# Computed single and paired mutants of a minibinder against a bacterial carbonic anhydrase

## Target, site and starting design

The target was a carbonic anhydrase from Candidatus Berkelbacteria, possibly one domain of the full protein. Enzymes of this family interconvert carbon dioxide and bicarbonate. The binder was a minibinder of 76 residues. Every structure and outcome here was computed, not measured, so the predicted effects on binding may prove mistaken.

Target sequence: MENIMSHIAPNIVVACVDFRFQNEFLAHCNKQLGNKTFDYLTYPGASKAILDRKSRDAIFSAISTLVKIHQTEMVVILDHIDCGAYGGSVRFSNIKDEINFHKEKLTEAGELLTKEFPEIKVGLLIYNYRQNKLLTV

Starting design: QYPNFPFDADGNEVDEDDPLYELLDENSPKAKATVAALSKILGLSDKDSMTALKLYLYRGPDEAARYIEKQRRAAQ

The target's site combined greasy and charged ground. Met74, Val76, Leu125 and Leu134 lay on its strands, and Ile95 and Ile99 on a helix. Positive side chains stood among them: Lys96 and Lys103 on helices, Lys133 on a strand and Arg130 in a loop. The binder met this surface mainly through its long N-terminal loop. Its second helix added Lys54, Leu55, Tyr58 and Arg59, near the target's Val90, Ser89 and Asp82.

Each mutant was compared with the template, meaning the best design up to that point.

## Phenylalanine in place of Tyr21

This change removed one hydroxyl from a loop residue of the binder. The mutant outperformed the template in silico and became the new template. Tyr21 had packed on the target's Ile95, and Phe21 did the same. The likely reason is polarity: a plain aromatic ring suits a greasy isoleucine at least as well as one carrying a hydroxyl.

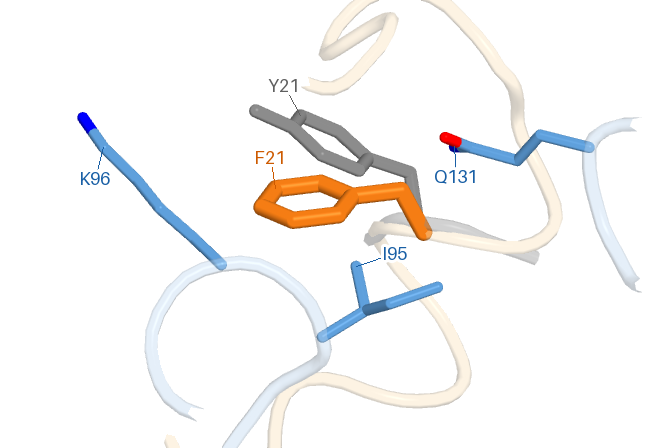
Close-up of phenylalanine in place of Tyr21 (old side chain gray, new one orange), with the target's Ile95, Lys96 and Gln131 in blue. Only one of the repeated predictions is pictured each time, with dashes for its possible hydrogen bonds; the text follows the consensus of the predictions, so the two can differ.

## Proline in place of Asp15

Asp15 sat in the binder's loop, and proline replaced it. The predicted effect was strongly negative, so the template stayed as it was. The backbone hydrogen bond from Asp15 to the target's Gln131 disappeared, and Pro15 packed on Ile95 instead. The whole pose shifted, and the binder's Phe7 lost its packing on Gln32, Leu33 and Val76. Proline's ring restricts the backbone, which may have kept this loop from settling as before.

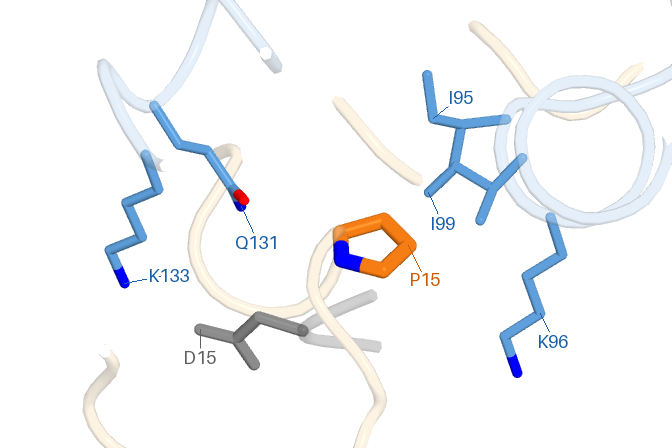
Close-up of proline in place of Asp15, with the target's Ile95, Lys96, Ile99, Gln131 and Lys133.

## Glutamine in place of Leu24

Here a greasy loop residue of the binder became a polar one. The mutant underperformed the template in silico by a wide margin and was not kept. Leu24 had made only slight contact with the target's Ser93 and Asn94. Gln24 packed on Asn94 and Ile95, and its side chain hydrogen-bonded to the backbone of Ile95. Yet the pose moved: Phe7 lost Val76, while Asp10 lost its packing on Lys133 and its backbone pairing with Leu134. The new polar contacts probably did not make up for those losses.

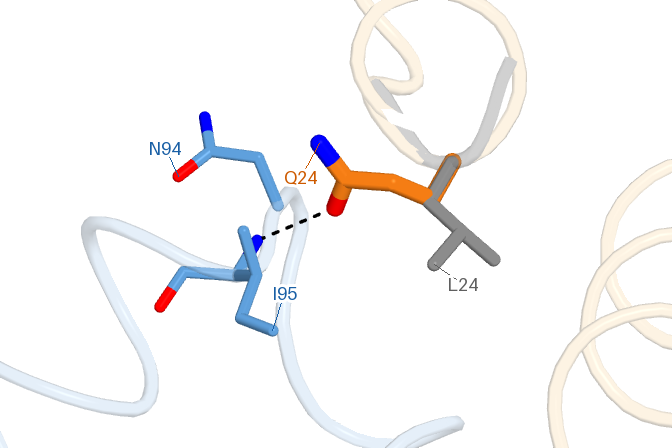
Close-up of glutamine in place of Leu24, with the target's Asn94 and Ile95.

## Arginine in place of Glu16

This loop change swapped a negative side chain for a positive one. The predicted effect was neutral, and the template was retained. Glu16 had formed a salt bridge with the target's Lys96; Arg16, with the same charge as that lysine, could not, and only grazed Gln131. In a shifted pose, Phe5 lost Met74 and Phe7 lost Gln32 and Leu33. Against that, Asp18 gained a salt bridge with Arg130, and Leu24 packed on the same arginine. These gains may have balanced the losses.

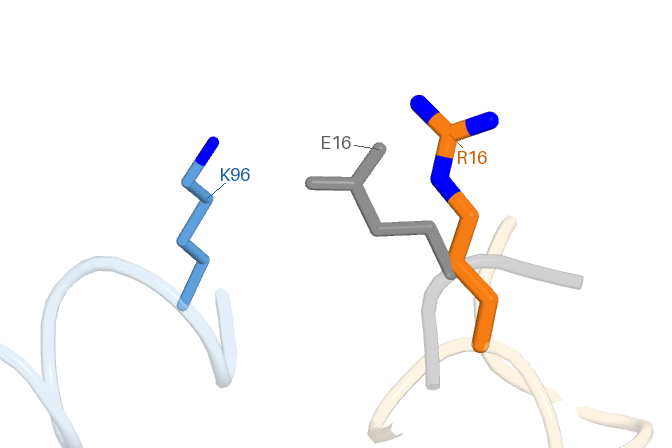
Close-up of arginine in place of Glu16, with the target's Lys96.

## Glutamate in place of Val14, with methionine in place of Lys54

One change lay in the loop and the other on the binder's second helix. Together they had a strongly negative predicted effect, and the template did not change. Val14 had packed on the target's Ile95 and Ile99. Lys54 had packed on Val90, its side chain hydrogen-bonding to the backbone of Val90 and Phe92. The mutant's placement was too uncertain for its new contacts to be read. A charged glutamate probably suits two isoleucines poorly, but the pair was never separated, so the loss cannot be assigned to either change.

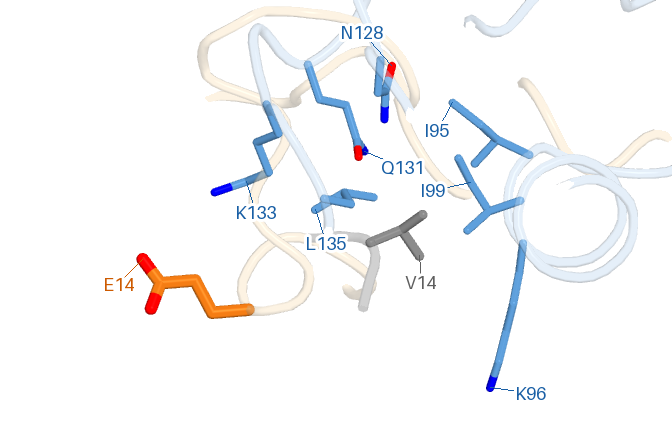
Close-up of glutamate in place of Val14, the mutant laid onto the earlier design's pose, with the target's Ile95, Lys96, Ile99, Asn128, Gln131, Lys133 and Leu135.

## Glutamate in place of Asp8

This change lengthened an acidic loop side chain and kept its charge. The mutant outperformed the template in silico and replaced it. The residue's backbone hydrogen bond to the target's Gln32 was present before and after. The only gain recorded was elsewhere, where the binder's Tyr2 now packed on Gly110. The contacts do not really explain the improvement.

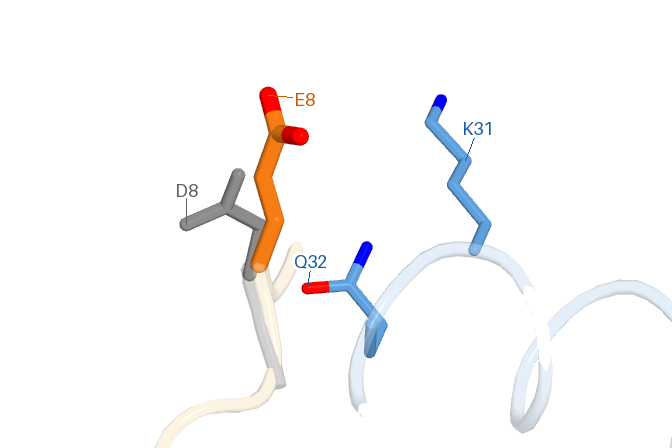
Close-up of glutamate in place of Asp8, with the target's Lys31 and Gln32.

## Tryptophan in place of Phe5

A larger aromatic side chain entered the binder's loop. In silico the mutant performed on a par with the template, which was kept. Phe5 had packed on the target's Gly123 and Thr136, whereas Trp5 packed on Lys121. One aromatic contact had been exchanged for another, which may be why little changed overall.

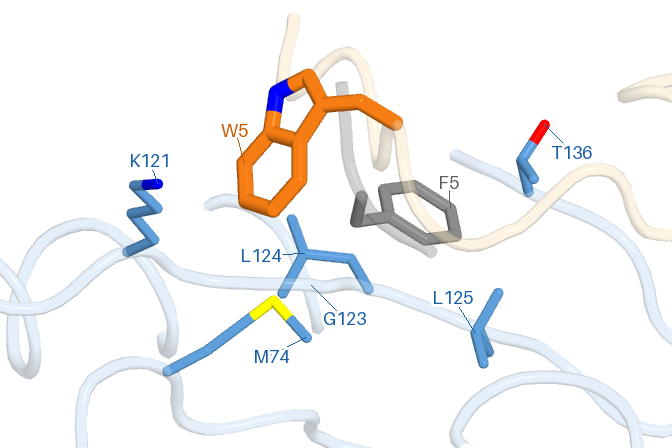
Close-up of tryptophan in place of Phe5, with the target's Met74, Lys121, Gly123, Leu124, Leu125 and Thr136.

## Tyrosine in place of Gly11

This put a large side chain where the loop had none. The mutant underperformed the template in silico and was set aside. Gly11 had paired backbone to backbone with the target's Thr136 and made a further backbone hydrogen bond to it. Tyr11 kept the pairing but lost the further bond, and its ring packed on Lys133. Tyr2 also lost Gly110. The added bulk was probably awkward so close to the target strand.

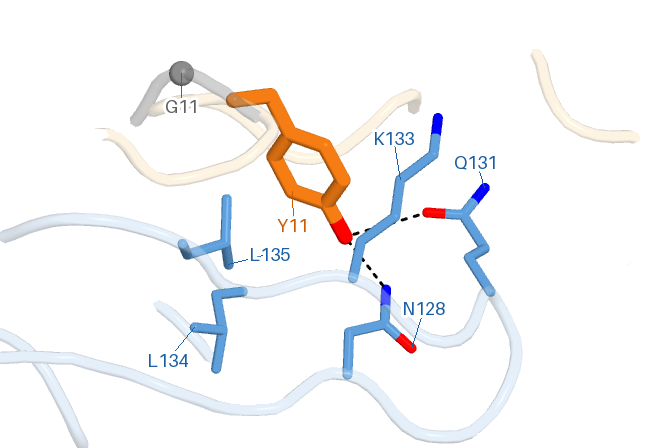
Close-up of tyrosine in place of Gly11, with the target's Asn128, Gln131, Lys133, Leu134 and Leu135.

## Tryptophan in place of Tyr2, with threonine in place of Tyr58

The first change enlarged an aromatic residue near the binder's N-terminus, and the second shrank one on its second helix. The predicted effect of the pair was strongly negative, leaving the template in place. Trp2 kept Tyr2's packing on the target's Gly110, Val122 and Leu124 and added Thr107 and Glu111. It hydrogen-bonded to Thr114 instead of the backbone of Glu111. Thr58 kept the backbone hydrogen bond to Tyr129 but lost Tyr58's packing on Ser89 and Arg130. The lost ring at position 58 is the likelier cause, although the pair alone cannot prove it.

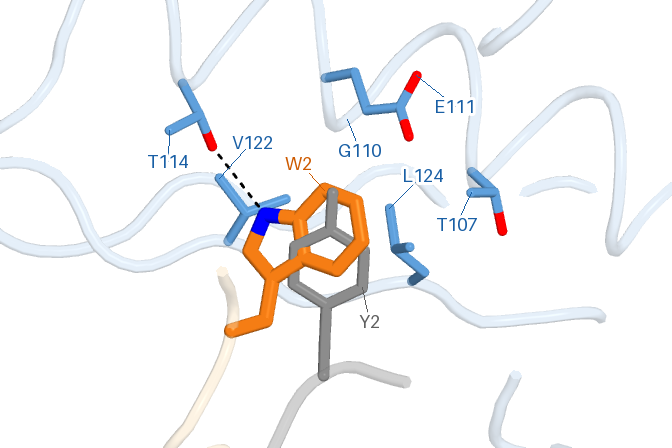
Close-up of tryptophan in place of Tyr2, with the target's Thr107, Gly110, Glu111, Thr114, Val122 and Leu124.

## Tyrosine in place of Phe7

This change added a hydroxyl to a ring lying among greasy target residues. The mutant was predicted to bind about as well as the template, which stood. Phe7 had packed on the target's Gln32, Leu33, Val76 and Leu125; Tyr7 kept only the first two. Phe5 picked up packing on Val76, which may have helped offset the loss.

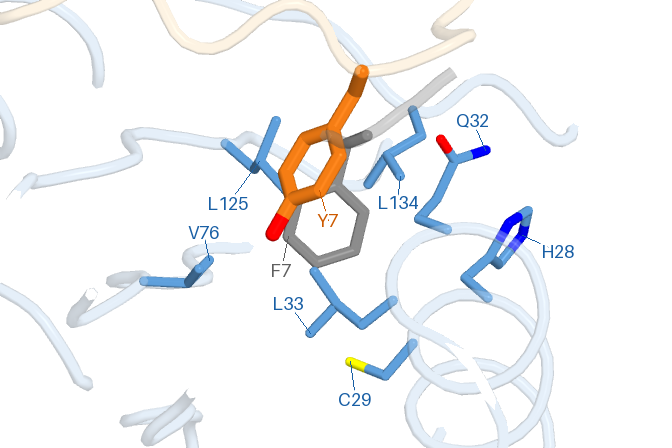
Close-up of tyrosine in place of Phe7, with the target's His28, Cys29, Gln32, Leu33, Val76, Leu125 and Leu134.

## Aspartate in place of Glu8, with asparagine in place of Asp10

The first change restored the starting residue at position 8, and the second removed a negative charge two residues along. The pair had a negative predicted effect and was not carried forward. Asp10 had packed on the target's Lys133, paired with Leu134 through its backbone, and hydrogen-bonded to Leu134's backbone through its side chain. Neither new residue held a lasting contact, and Glu8's backbone bond to Gln32 was gone. Glu13 also lost a salt bridge with Lys103. Neutral asparagine probably suits Lys133 less well than aspartate, but the two effects cannot be separated.

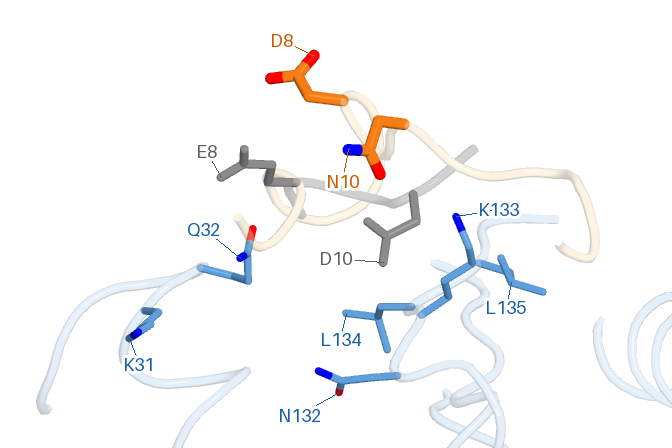
Close-up of asparagine in place of Asp10 and aspartate in place of Glu8, with the target's Lys31, Gln32, Asn132, Lys133, Leu134 and Leu135.

## Phenylalanine in place of Tyr58

On the binder's second helix, this change removed only a hydroxyl. The mutant underperformed in silico, so the template remained. Phe58 kept the packing on the target's Ser89 and Arg130 and the backbone hydrogen bond to Tyr129, and even added packing on Asp82. Elsewhere, Phe7 gained Leu134 and Val14 gained Ile99, while Tyr2 lost Gly110. The contacts do not account for the drop, though the hydroxyl's polarity may have mattered in these polar surroundings.

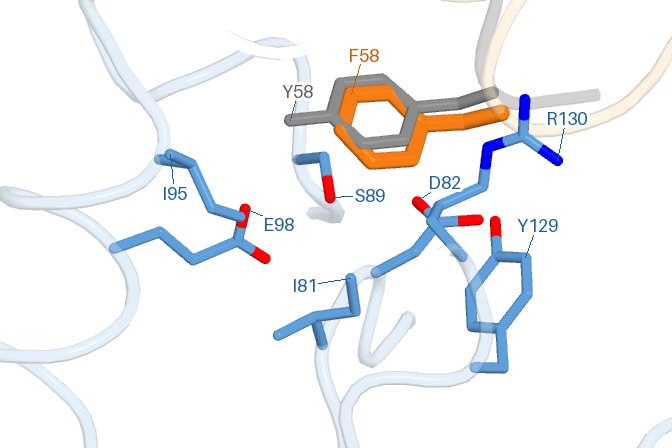
Close-up of phenylalanine in place of Tyr58, with the target's Ile81, Asp82, Ser89, Ile95, Glu98, Tyr129 and Arg130.

## Proline in place of Glu8, with glutamate in place of Asp10

Both changes fell in the loop beside the target's edge strand. Their combined predicted effect was negative, and the template was unchanged. Pro8 lost the backbone hydrogen bond to Gln32 and only brushed Thr136. Glu10 kept the negative charge of Asp10 but none of its steady contacts with Lys133 and Leu134. Glu13 again lost its salt bridge with Lys103. The longer acid may have fitted poorly at position 10, although proline could equally have been responsible.

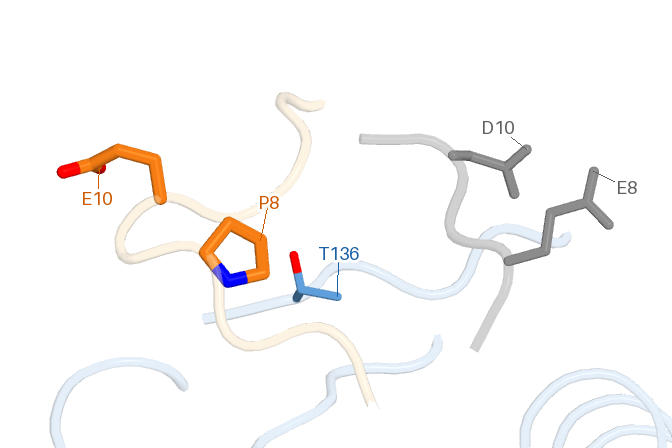
Close-up of glutamate in place of Asp10 and proline in place of Glu8, the old binder laid onto the new pose, with the target's Thr136.

## Methionine in place of Gln1, with lysine in place of Phe21

The first change was at the binder's N-terminus, and the second put a positive charge where the loop had an aromatic ring. This mutant underperformed the template in silico and was dropped. Gln1 had only skimmed the target's Val137, and Met1 held nothing steady. Phe21 had packed on Ile95, Arg130 and Gln131; Lys21 kept none of these. Tyr2 also lost Gly110, Val122 and Leu124, despite a new salt bridge between Asp18 and Arg130. A lysine near Arg130 would face like charge, a plausible but unisolated cause.

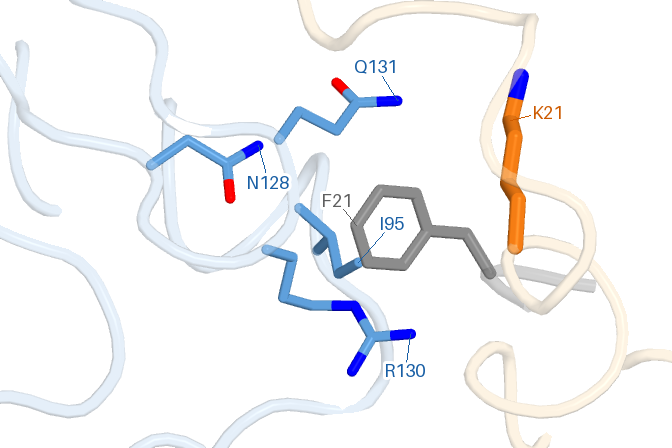
Close-up of lysine in place of Phe21, with the target's Ile95, Asn128, Arg130 and Gln131.

## Aspartate in place of Leu20

A greasy loop residue of the binder became an acid. The predicted effect was positive, and this mutant became the template. Leu20 had packed on the target's Arg130; Asp20 still did, and added a salt bridge. Val14 gained Lys96 and Ile99, while Phe21 lost Arg130 and Gln131 and Glu13 lost Lys103. Opposite charge at Arg130 is the probable source of the benefit.

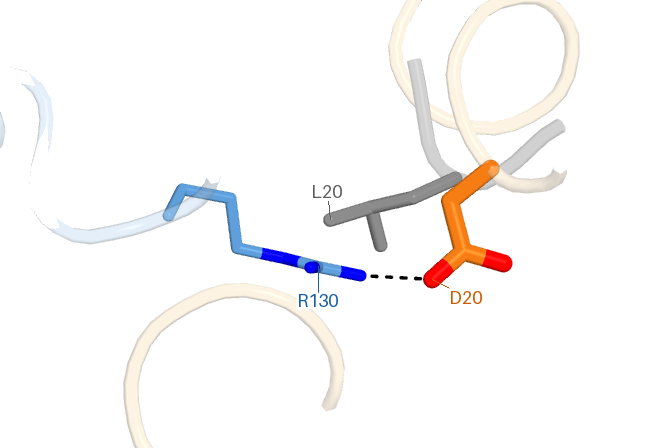
Close-up of aspartate in place of Leu20, with the target's Arg130.

## Alanine in place of Asp17, with alanine in place of Gln71

Asp17 lay in the loop and Gln71 on the binder's third helix, and neither had a steady contact with the target. The double mutant outperformed the template in silico and was carried forward. Ala17 touched Gln131 only lightly, and Ala71 touched nothing. Around them, Asp15 gained a salt bridge with Lys133, Asp18 exchanged a hydrogen bond to Gln131 for a salt bridge with Arg130, and Phe21 packed on Lys96. Removing one acid from a crowded acidic stretch may have helped its neighbors, but the changes were not tested apart.

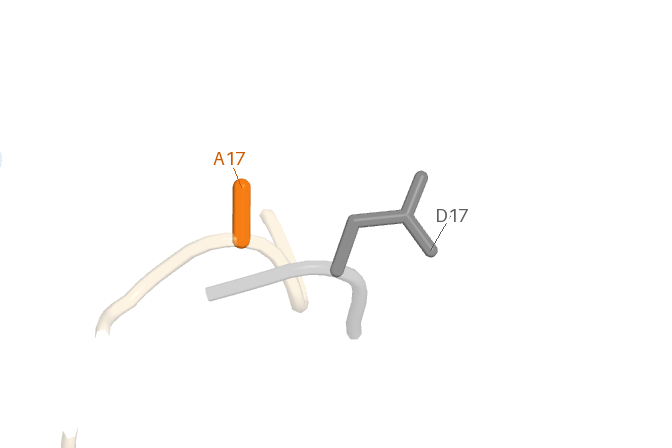
Close-up of alanine in place of Asp17, with no target residue close enough to be drawn.

## The final design

The last template was the best design overall, and it was predicted to be far better than the start. It carried Glu8, Ala17, Asp20, Phe21 and Ala71.

Final design: QYPNFPFEADGNEVDEADPDFELLDENSPKAKATVAALSKILGLSDKDSMTALKLYLYRGPDEAARYIEKARRAAQ

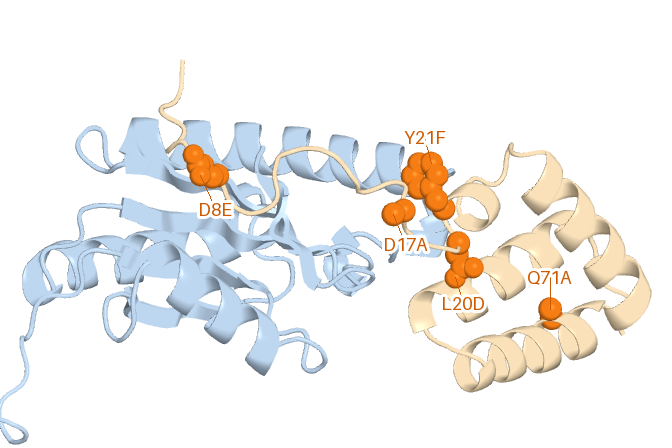
The whole final complex, target pale blue and binder pale orange, with the side chains that differ from the start shown as orange spheres.

## What this target wants from a binder

The predictions favor a binder loop that places aromatic rings on the target's greasy patches and acids beside its positive residues. Positions 5 and 7 need aromatic side chains, with some freedom as to which. Position 21 favors phenylalanine over tyrosine against Ile95, and lysine there looks unwise, though it was tested only in a pair.

Aspartate at position 20 suits Arg130. Aspartate at position 10 appears to suit Lys133 and Leu134, but both alternatives came with a second change. At position 16 the charge seems not to matter, despite the salt bridge to Lys96. Glutamate is preferred to aspartate at position 8, for reasons the contacts leave open.

Position 11 is best left as glycine, position 24 as leucine rather than glutamine, and position 58 as tyrosine. Proline at position 15 is the clearest thing to avoid. A charge at position 14, facing Ile95 and Ile99, is also doubtful, as is losing Lys54, but those two were only changed together.